Side-chain changes in a minibinder against a Pseudomonas syringae MutT/nudix protein

The target is a MutT/nudix protein from the Pseudomonas syringae group: MKQRATVICKRDGQVLYVRKPKSRWALPGGKIEAGETPFQAAVRELCEETGLENLDLLYLAVYEKGEVTHYVFTTQVPASSEPSPQTNGLRPTISGP

The starting binder has 63 residues: MTRYLWIPLSEVERLANGEPINVRPGDGEPVRVGDVEEDDRDILKSIFSRPRLAAIFLELLPQ

Predicted starting complex, target first:
């Protein structure tokens, strides 16, 4: 039995799709890992795939197909926010004040 | 490298119904979107087919 979190990000009447190399276009999301709630997985996957953080995620629905359960969230992305896909798994060093 | 697109809601509804679309990101080349994950398409189709869920989803749009 698989559990996945999916995030529908909206901005200015648009929805965010992502595509990893050699993959199909998809909504941000992924497998819920051991010890995570669906909400925690949604936040983690969104950040990993798009760099988007500090957004208020609203639980919208559960969707079941076959042996997979999808927990579906939605969020409003500010007009000034742009996804920043992370590269090579490296964390950038951020200079503080 | 992960890529991304912002797809207008009217086009998302067409994608959910299995229709490929073309999206123009800013001044870039048009991008054909026809290869969409089946489960994500089905999720959106389910939401659009349920008036209360669709209304909740749409209420996050500024009006």
């Amino acid at each position: 039995m698989k559990q996945r979190a999916t995030v529908i990000c909206k901005r200015d009447g648009q929805v965010l799709y992502v595509r990893k190399p050699k993959s199909r276009w998809a909504l941000p999301g992924g497998k819920i890992e051991a010890g995570e709630t669906p909400f925690q997985a949604a936040v983690r996957e969104l950040c990993e795939e798009t760099g988007l953080e500090n957004l208020d995620l609203l639980y919208l629905a559960v969707y079941e197909k076959g042996e997979v359960t999808h927990y579906v969230f939605t969020t409003q992305v500010p007009a000034s926010s742009e996804p920043s896909p992370q590269t090579n798994g490296l964390r950038p060093t951020i200079s503080g004040p | 490298m992960t890529r991304y697109l912002w797809i207008p809601l009217s086009e998302v509804e067409r994608l959910a119904n299995g229709e490929p679309i073309n999206v123009r990101p800013g001044d870039g080349e048009p991008v054909r979107v026809g290869d969409v994950e089946e489960d994500d398409r089905d999720i959106l189709k389910s939401i659009f087919s349920r008036p209360r869920l669709a209304a909740i989803f749409l209420e996050l749009l500024p009006q």

The binder's first strand pairs with the target strand running from Val15 to Arg19. Its second and third helices cover a largely hydrophobic target surface that includes Ile8, Leu60, Tyr63 and Val72, and one of its loops follows target Trp25. All the structures and binding effects we will discuss are computed, not measured.

Each mutant is compared with the parent sequence, meaning the best design so far, which is replaced only when a mutant scores above it. Mutated residues always belong to the binder, and the residues they touch belong to the target.

We begin with threonine 2 to glutamate and aspartate 40 to leucine. Thr2 rests on Pro85, while Asp40, in the second helix, hydrogen-bonds to the Leu27 backbone. Computed binding goes down. Glu2 shifts to Val18, and Leu40 trades the hydrogen bond for contact with Tyr17. The new negative charge near target Glu49 may contribute, but we cannot separate the two mutations.

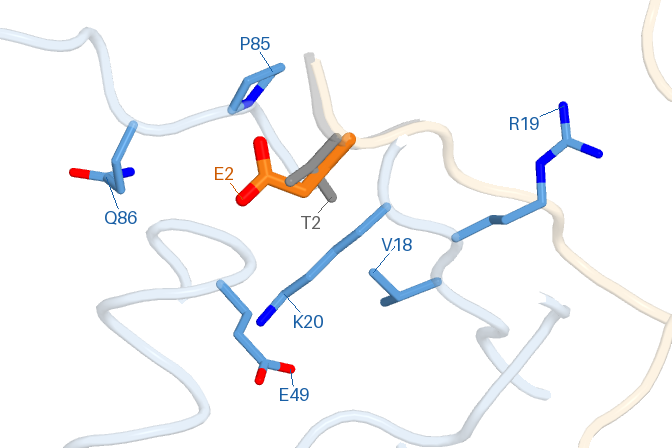
Threonine 2 to glutamate near Val18, Glu49 and Pro85, with the old side chain gray, the new one orange and target residues blue. Here and below, any dashes link polar atoms that lie close in one sampled model; the text follows the consensus of the predictions, so the two can differ.

Next come leucine 44 to valine and leucine 61 to methionine. Leu44 touches Leu27 from the second helix, and Leu61 touches Lys10 from the tail. The pair is predicted to be neutral. Val44 hardly reaches the target and Met61 moves to Leu58, suggesting that neither original contact is essential.

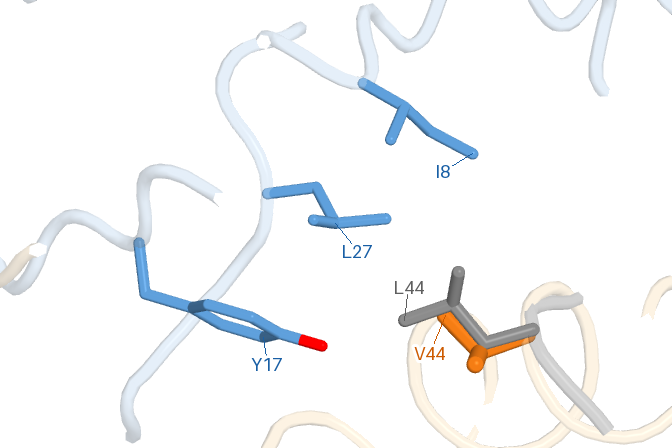
Leucine 44 to valine, with target Ile8, Tyr17 and Leu27.

Now take leucine 9 to asparagine, in the first helix, and isoleucine 47 to phenylalanine, in the second. Leu9 lies against Gly13 and Val15, and Ile47 against Leu60. This mutant scores level with the parent sequence. Asn9 loses Val15, while Phe47 adds Ile8, Ala61 and Val72, so the effects may cancel or both be small.

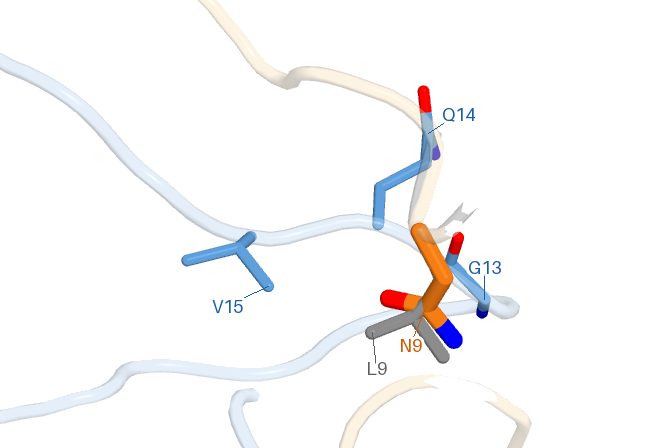
Leucine 9 to asparagine, beside target Gly13, Gln14 and Val15.

Another mutant combines isoleucine 7 to valine, aspartate 40 to asparagine and aspartate 42 to glutamate. Ile7 touches Tyr17 from the first strand, Asp40 bonds to Leu27, and Asp42 forms a salt bridge with Lys65. Computed binding holds steady, probably because the similar replacements preserve each of these interactions.

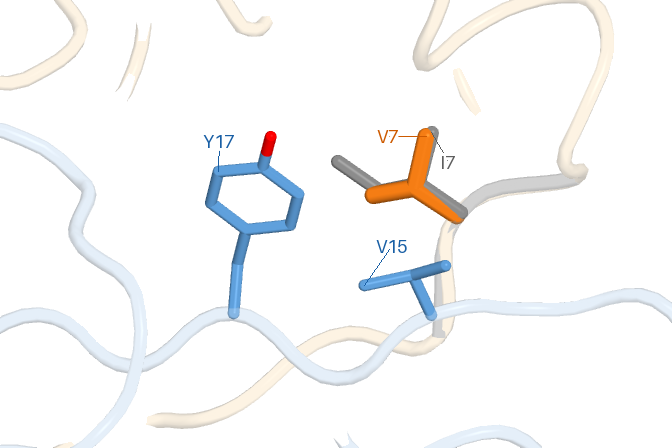
Isoleucine 7 to valine, with target Val15 and Tyr17.

What about arginine 3 to lysine with phenylalanine 57 to tryptophan? Arg3 pairs with Arg19 through the backbone, and Phe57, in the third helix, meets Ile8, Lys10 and Leu60. The prediction is essentially unchanged. Lys3 keeps the pairing, and Trp57 adds Val15 and a hydrogen bond to Thr74, so extra contacts need not bring a gain.

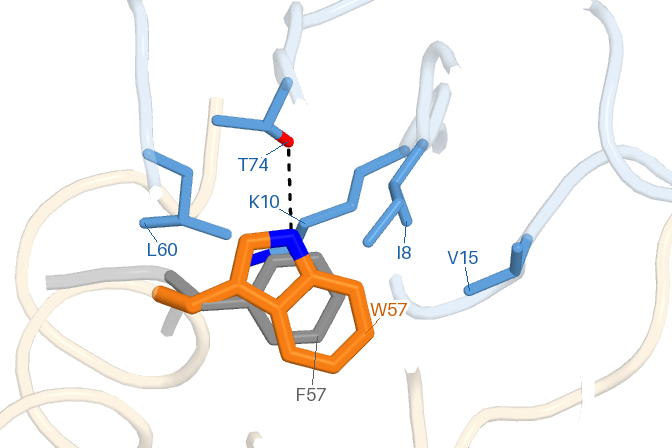
Phenylalanine 57 to tryptophan, among target Ile8, Lys10, Val15, Leu60 and Thr74.

In the loops we have glutamate 37 to aspartate and arginine 50 to asparagine. Glu37 touches Arg24 and Ala26 and shares a backbone hydrogen bond with Trp25, while Arg50 makes no lasting contact. These are predicted to be neutral. The shorter Asp37 lets go of Arg24 but keeps the backbone bond, which may matter more, and Asn50 stays off the target.

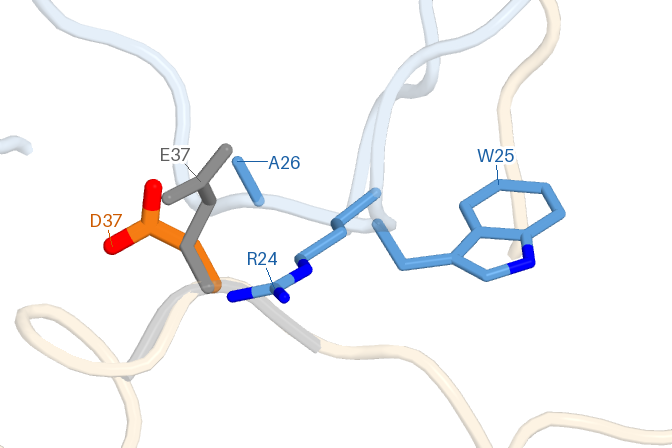
Glutamate 37 to aspartate, alongside target Arg24, Trp25 and Ala26.

We then change tyrosine 4 to phenylalanine, aspartate 42 to alanine and leucine 44 to methionine. Tyr4, in the first strand, sits among Leu16, Pro83 and Pro85 and hydrogen-bonds to Glu82. Asp42 pairs with Lys65, and Leu44 touches Leu27. This mutant comes out ahead in the prediction and becomes the parent sequence.

Lacking the hydroxyl, Phe4 leaves Glu82 and gains Val18, Glu49, Thr50 and Ser84. The flexible Met44 reaches Ile8, while Ala42 gives up the salt bridge. Better packing plausibly outweighs the lost polar interactions, but we cannot credit any single mutation.

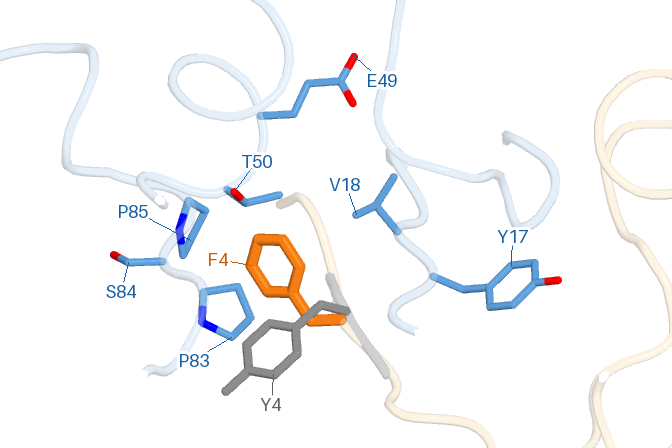
Tyrosine 4 to phenylalanine, among target Val18, Glu49, Thr50, Pro83 and Pro85.

Consider glycine 34 to serine with phenylalanine 57 to leucine. Gly34 lies in a loop without a consistent target partner, and Phe57 meets Ile8, Lys10 and Leu60. Computed binding goes up, and both mutations are carried forward. Ser34 finds no partner either, and Leu57 keeps Ile8 and Lys10 but loses Leu60. The contacts do not explain the gain.

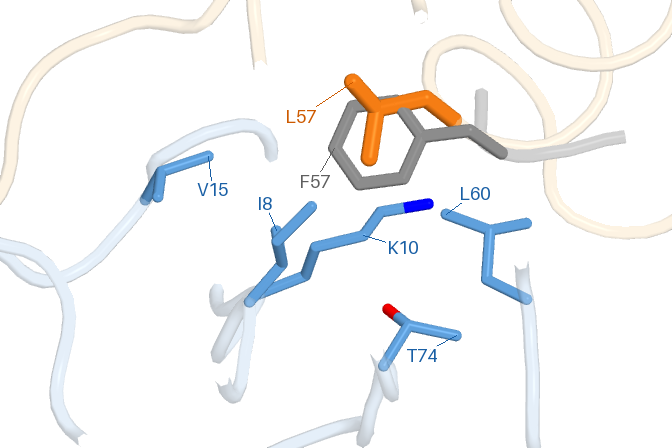
Phenylalanine 57 to leucine, with target Ile8, Lys10 and Leu60.

Next are arginine 3 to glutamate and proline 62 to aspartate. Arg3 leans on Trp25, close to the like charge of Arg19, while Pro62 sits free in the tail. The mutant scores about the same as the parent sequence. Glu3 forms a salt bridge with Arg19 and Asp62 remains free, so matching charges here brings no evident net benefit.

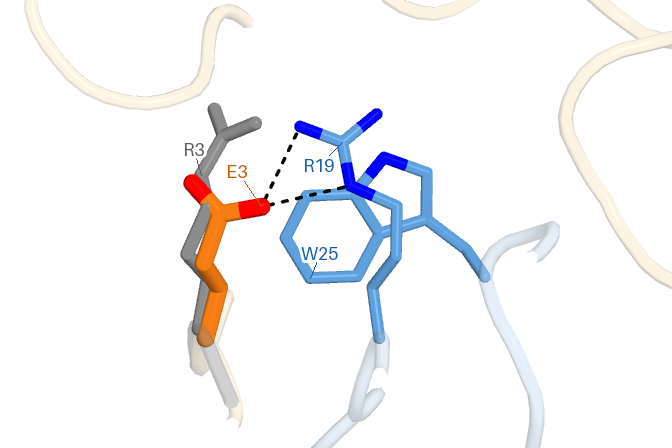
Arginine 3 to glutamate, beside target Arg19 and Trp25.

Now we pair isoleucine 7 to valine with leucine 57 to alanine. Ile7 rests on Tyr17, and Leu57 on Ile8 and Lys10. The combination is predicted to be deleterious. Val7 keeps its contacts, but Ala57 only grazes Lys10. Since valine 7 appeared earlier in a neutral mutant, the likelier cause is that alanine is too short to cover Ile8.

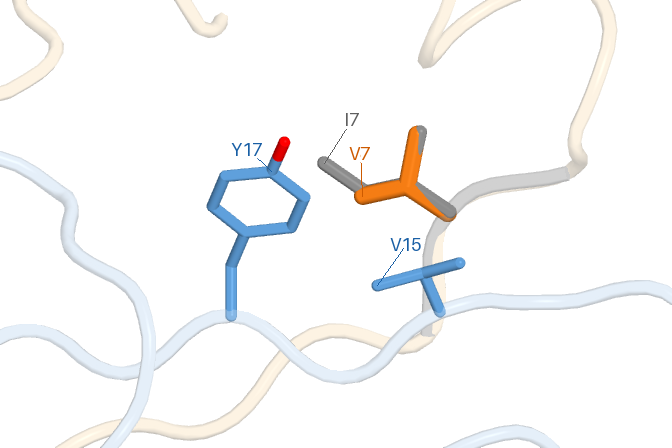
Isoleucine 7 to valine, next to target Val15 and Tyr17.

Along the first strand, we try phenylalanine 4 to leucine and proline 8 to valine. Phe4 fills the space between Leu16, Thr50 and Pro85, and Pro8 just brushes Gly13 and Gln14. Computed binding hardly moves. Leu4 loses Leu16, Glu49 and Thr50 but keeps Val18 and Pro83 through Pro85, and Val8 stays marginal. A ring seems optional at position 4.

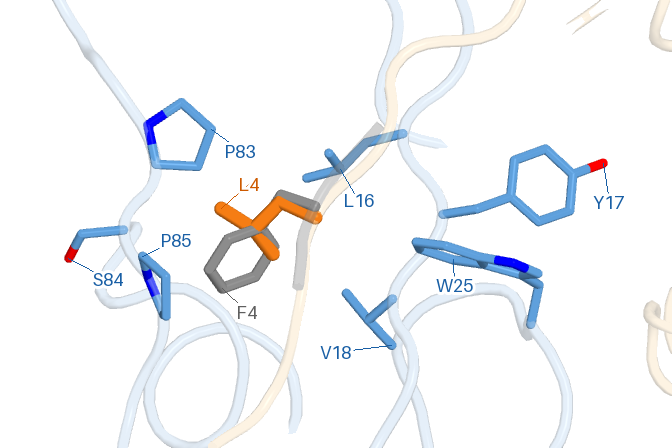
Phenylalanine 4 to leucine, with target Leu16, Val18, Pro83 and Pro85.

The next mutant has valine 33 to phenylalanine, aspartate 40 to histidine and isoleucine 43 to serine. Val33 touches Trp25 from the third strand, Asp40 bonds to Leu27, and Ile43, in the second helix, nestles among Thr6, Tyr63, His70 and Val72. It scores far below the parent sequence.

His40 preserves its contacts, Phe33 leaves Trp25, and Ser43 retains only Tyr63, though it hydrogen-bonds there. Replacing a well-packed isoleucine with a small polar residue is the most plausible cause, although the other mutations may contribute.

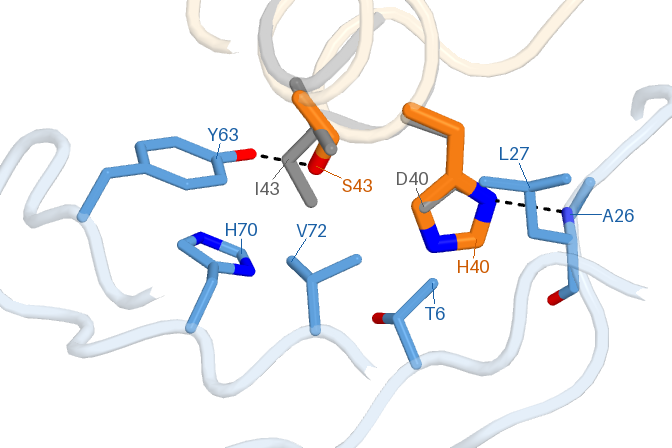
Isoleucine 43 to serine and aspartate 40 to histidine, with target Thr6, Leu27, Tyr63, His70 and Val72.

What happens with threonine 2 to tyrosine, phenylalanine 4 to tyrosine and aspartate 40 to valine? Thr2 now only skims the target, Phe4 occupies its pocket, and Asp40 holds the Leu27 backbone. Together they are predicted to be neutral. Tyr2 reaches Lys20 and Glu49, Tyr4 hydrogen-bonds to the backbones of Glu49 and Ser84, and Val40 swaps its hydrogen bond for contact with Tyr17. That bond may be dispensable, or its loss offset.

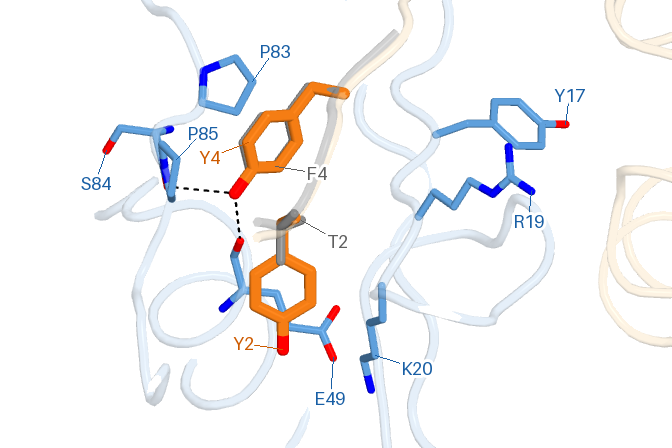
Phenylalanine 4 and threonine 2 each changed to tyrosine, near target Lys20, Glu49, Ser84 and Pro85.

We turn to aspartate 35 to serine and methionine 44 to valine. Asp35, in a loop, touches Arg24 and pairs with the Trp25 backbone, while Met44 spans Ile8 and Leu27. The mutant comes out even in the prediction. Both replacements make only faint contact, which suggests that neither position is a main anchor.

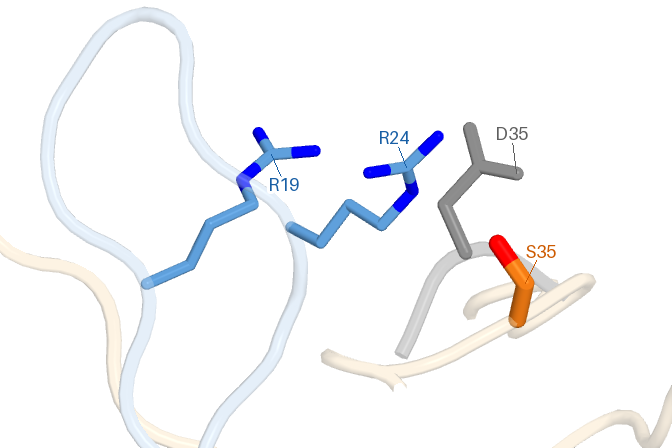
Aspartate 35 to serine, with target Arg19 and Arg24.

Then come phenylalanine 4 to serine, leucine 5 to tyrosine and leucine 57 to isoleucine. Phe4 sits in its pocket, Leu5 pairs with Tyr17 and touches Trp25, and Leu57 meets Ile8 and Lys10. This mutant comes out behind in the prediction. Ser4 keeps only Leu16 and Pro83, Tyr5 preserves its contacts, and Ile57 gains Leu60 but loses Lys10, backbone hydrogen bond included. The underfilled pocket is a likely cause, perhaps along with position 57.

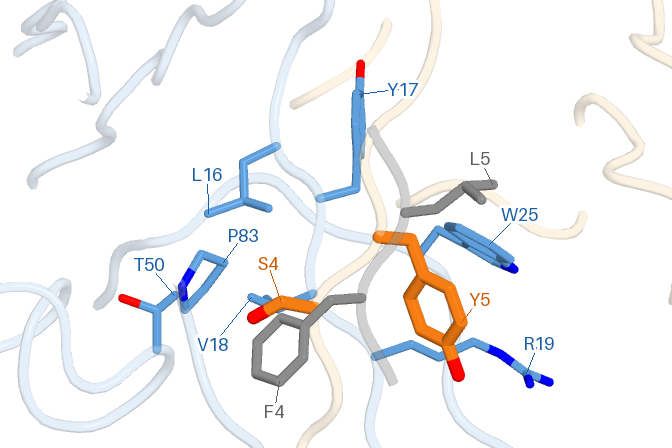
Phenylalanine 4 to serine and leucine 5 to tyrosine, with target Leu16, Tyr17, Val18, Trp25 and Pro83.

Now take proline 25 to aspartate and glutamate 59 to glycine. Pro25, in the second strand, has no regular target contact, and Glu59, just past the third helix, grazes Lys10. The pair is predicted to be beneficial and enters the parent sequence. Neither new residue adds a contact, but binder Gln63 now lies against Leu58 and hydrogen-bonds to its backbone, and binder Ile47 regains Leu60. Glycine's flexibility may let the tail settle, though its effect is not isolated.

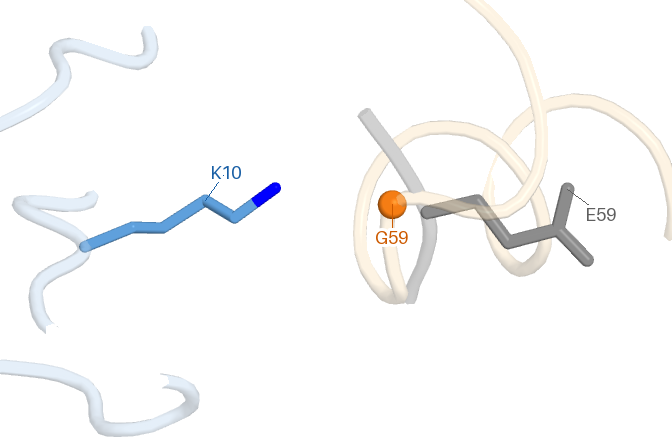
Glutamate 59 to glycine, near target Lys10.

Another pair is threonine 2 to isoleucine and leucine 9 to alanine. Thr2 skims the edge of the site, and Leu9 lies on Gly13 and Val15. Computed binding stays about the same. Ile2 reaches Lys20 and Glu49, while Ala9 keeps only the backbone bond to Gly13, suggesting that these positions are fairly tolerant.

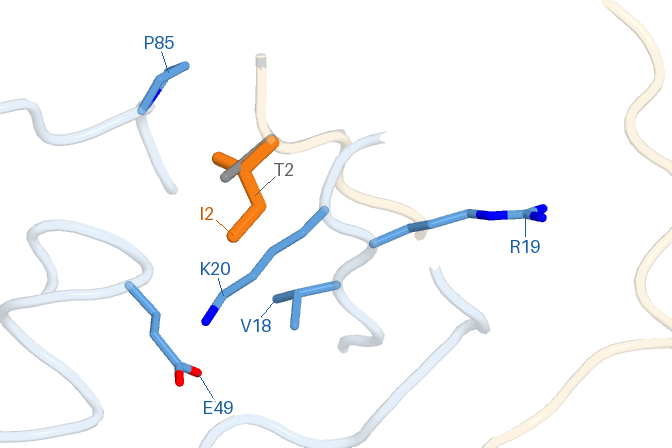
Threonine 2 to isoleucine, with target Val18, Lys20, Glu49 and Pro85.

The best design overall is this one: MTRFLWIPLSEVERLANGEPINVRDGDGEPVRVSDVEEDDRAIMKSIFSRPRLAAILLGLLPQ

It carries Phe4, Asp25, Ser34, Ala42, Met44, Leu57 and Gly59. It scores far above the starting binder, and its interface is predicted with confidence.

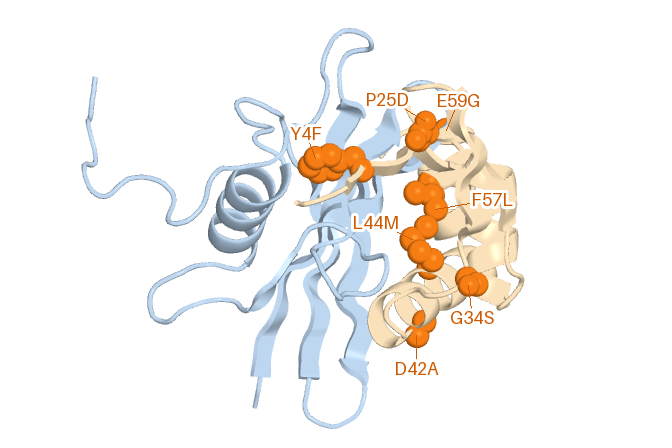
The whole final complex, with the target pale blue, the binder pale orange and side chains that differ from the start as orange spheres.

So what does this target want? The predictions favor a binder strand paired with target Val15 to Arg19, backed by hydrophobic anchors. Binder position 4 suits phenylalanine, with leucine or tyrosine tolerated. Position 43 appears to need a nonpolar side chain such as isoleucine against target Tyr63 and Val72. Position 57 favors leucine on target Ile8, with its backbone bonded to Lys10. A flexible tail that reaches target Leu58 may also help.

The predictions disfavor mutants with serine at binder position 4 or 43, or alanine at 57, and they show little reward for extra aromatic bulk or an added salt bridge. Because every mutant combines mutations, these preferences remain inferences, but they point toward keeping the hydrophobic anchors filled.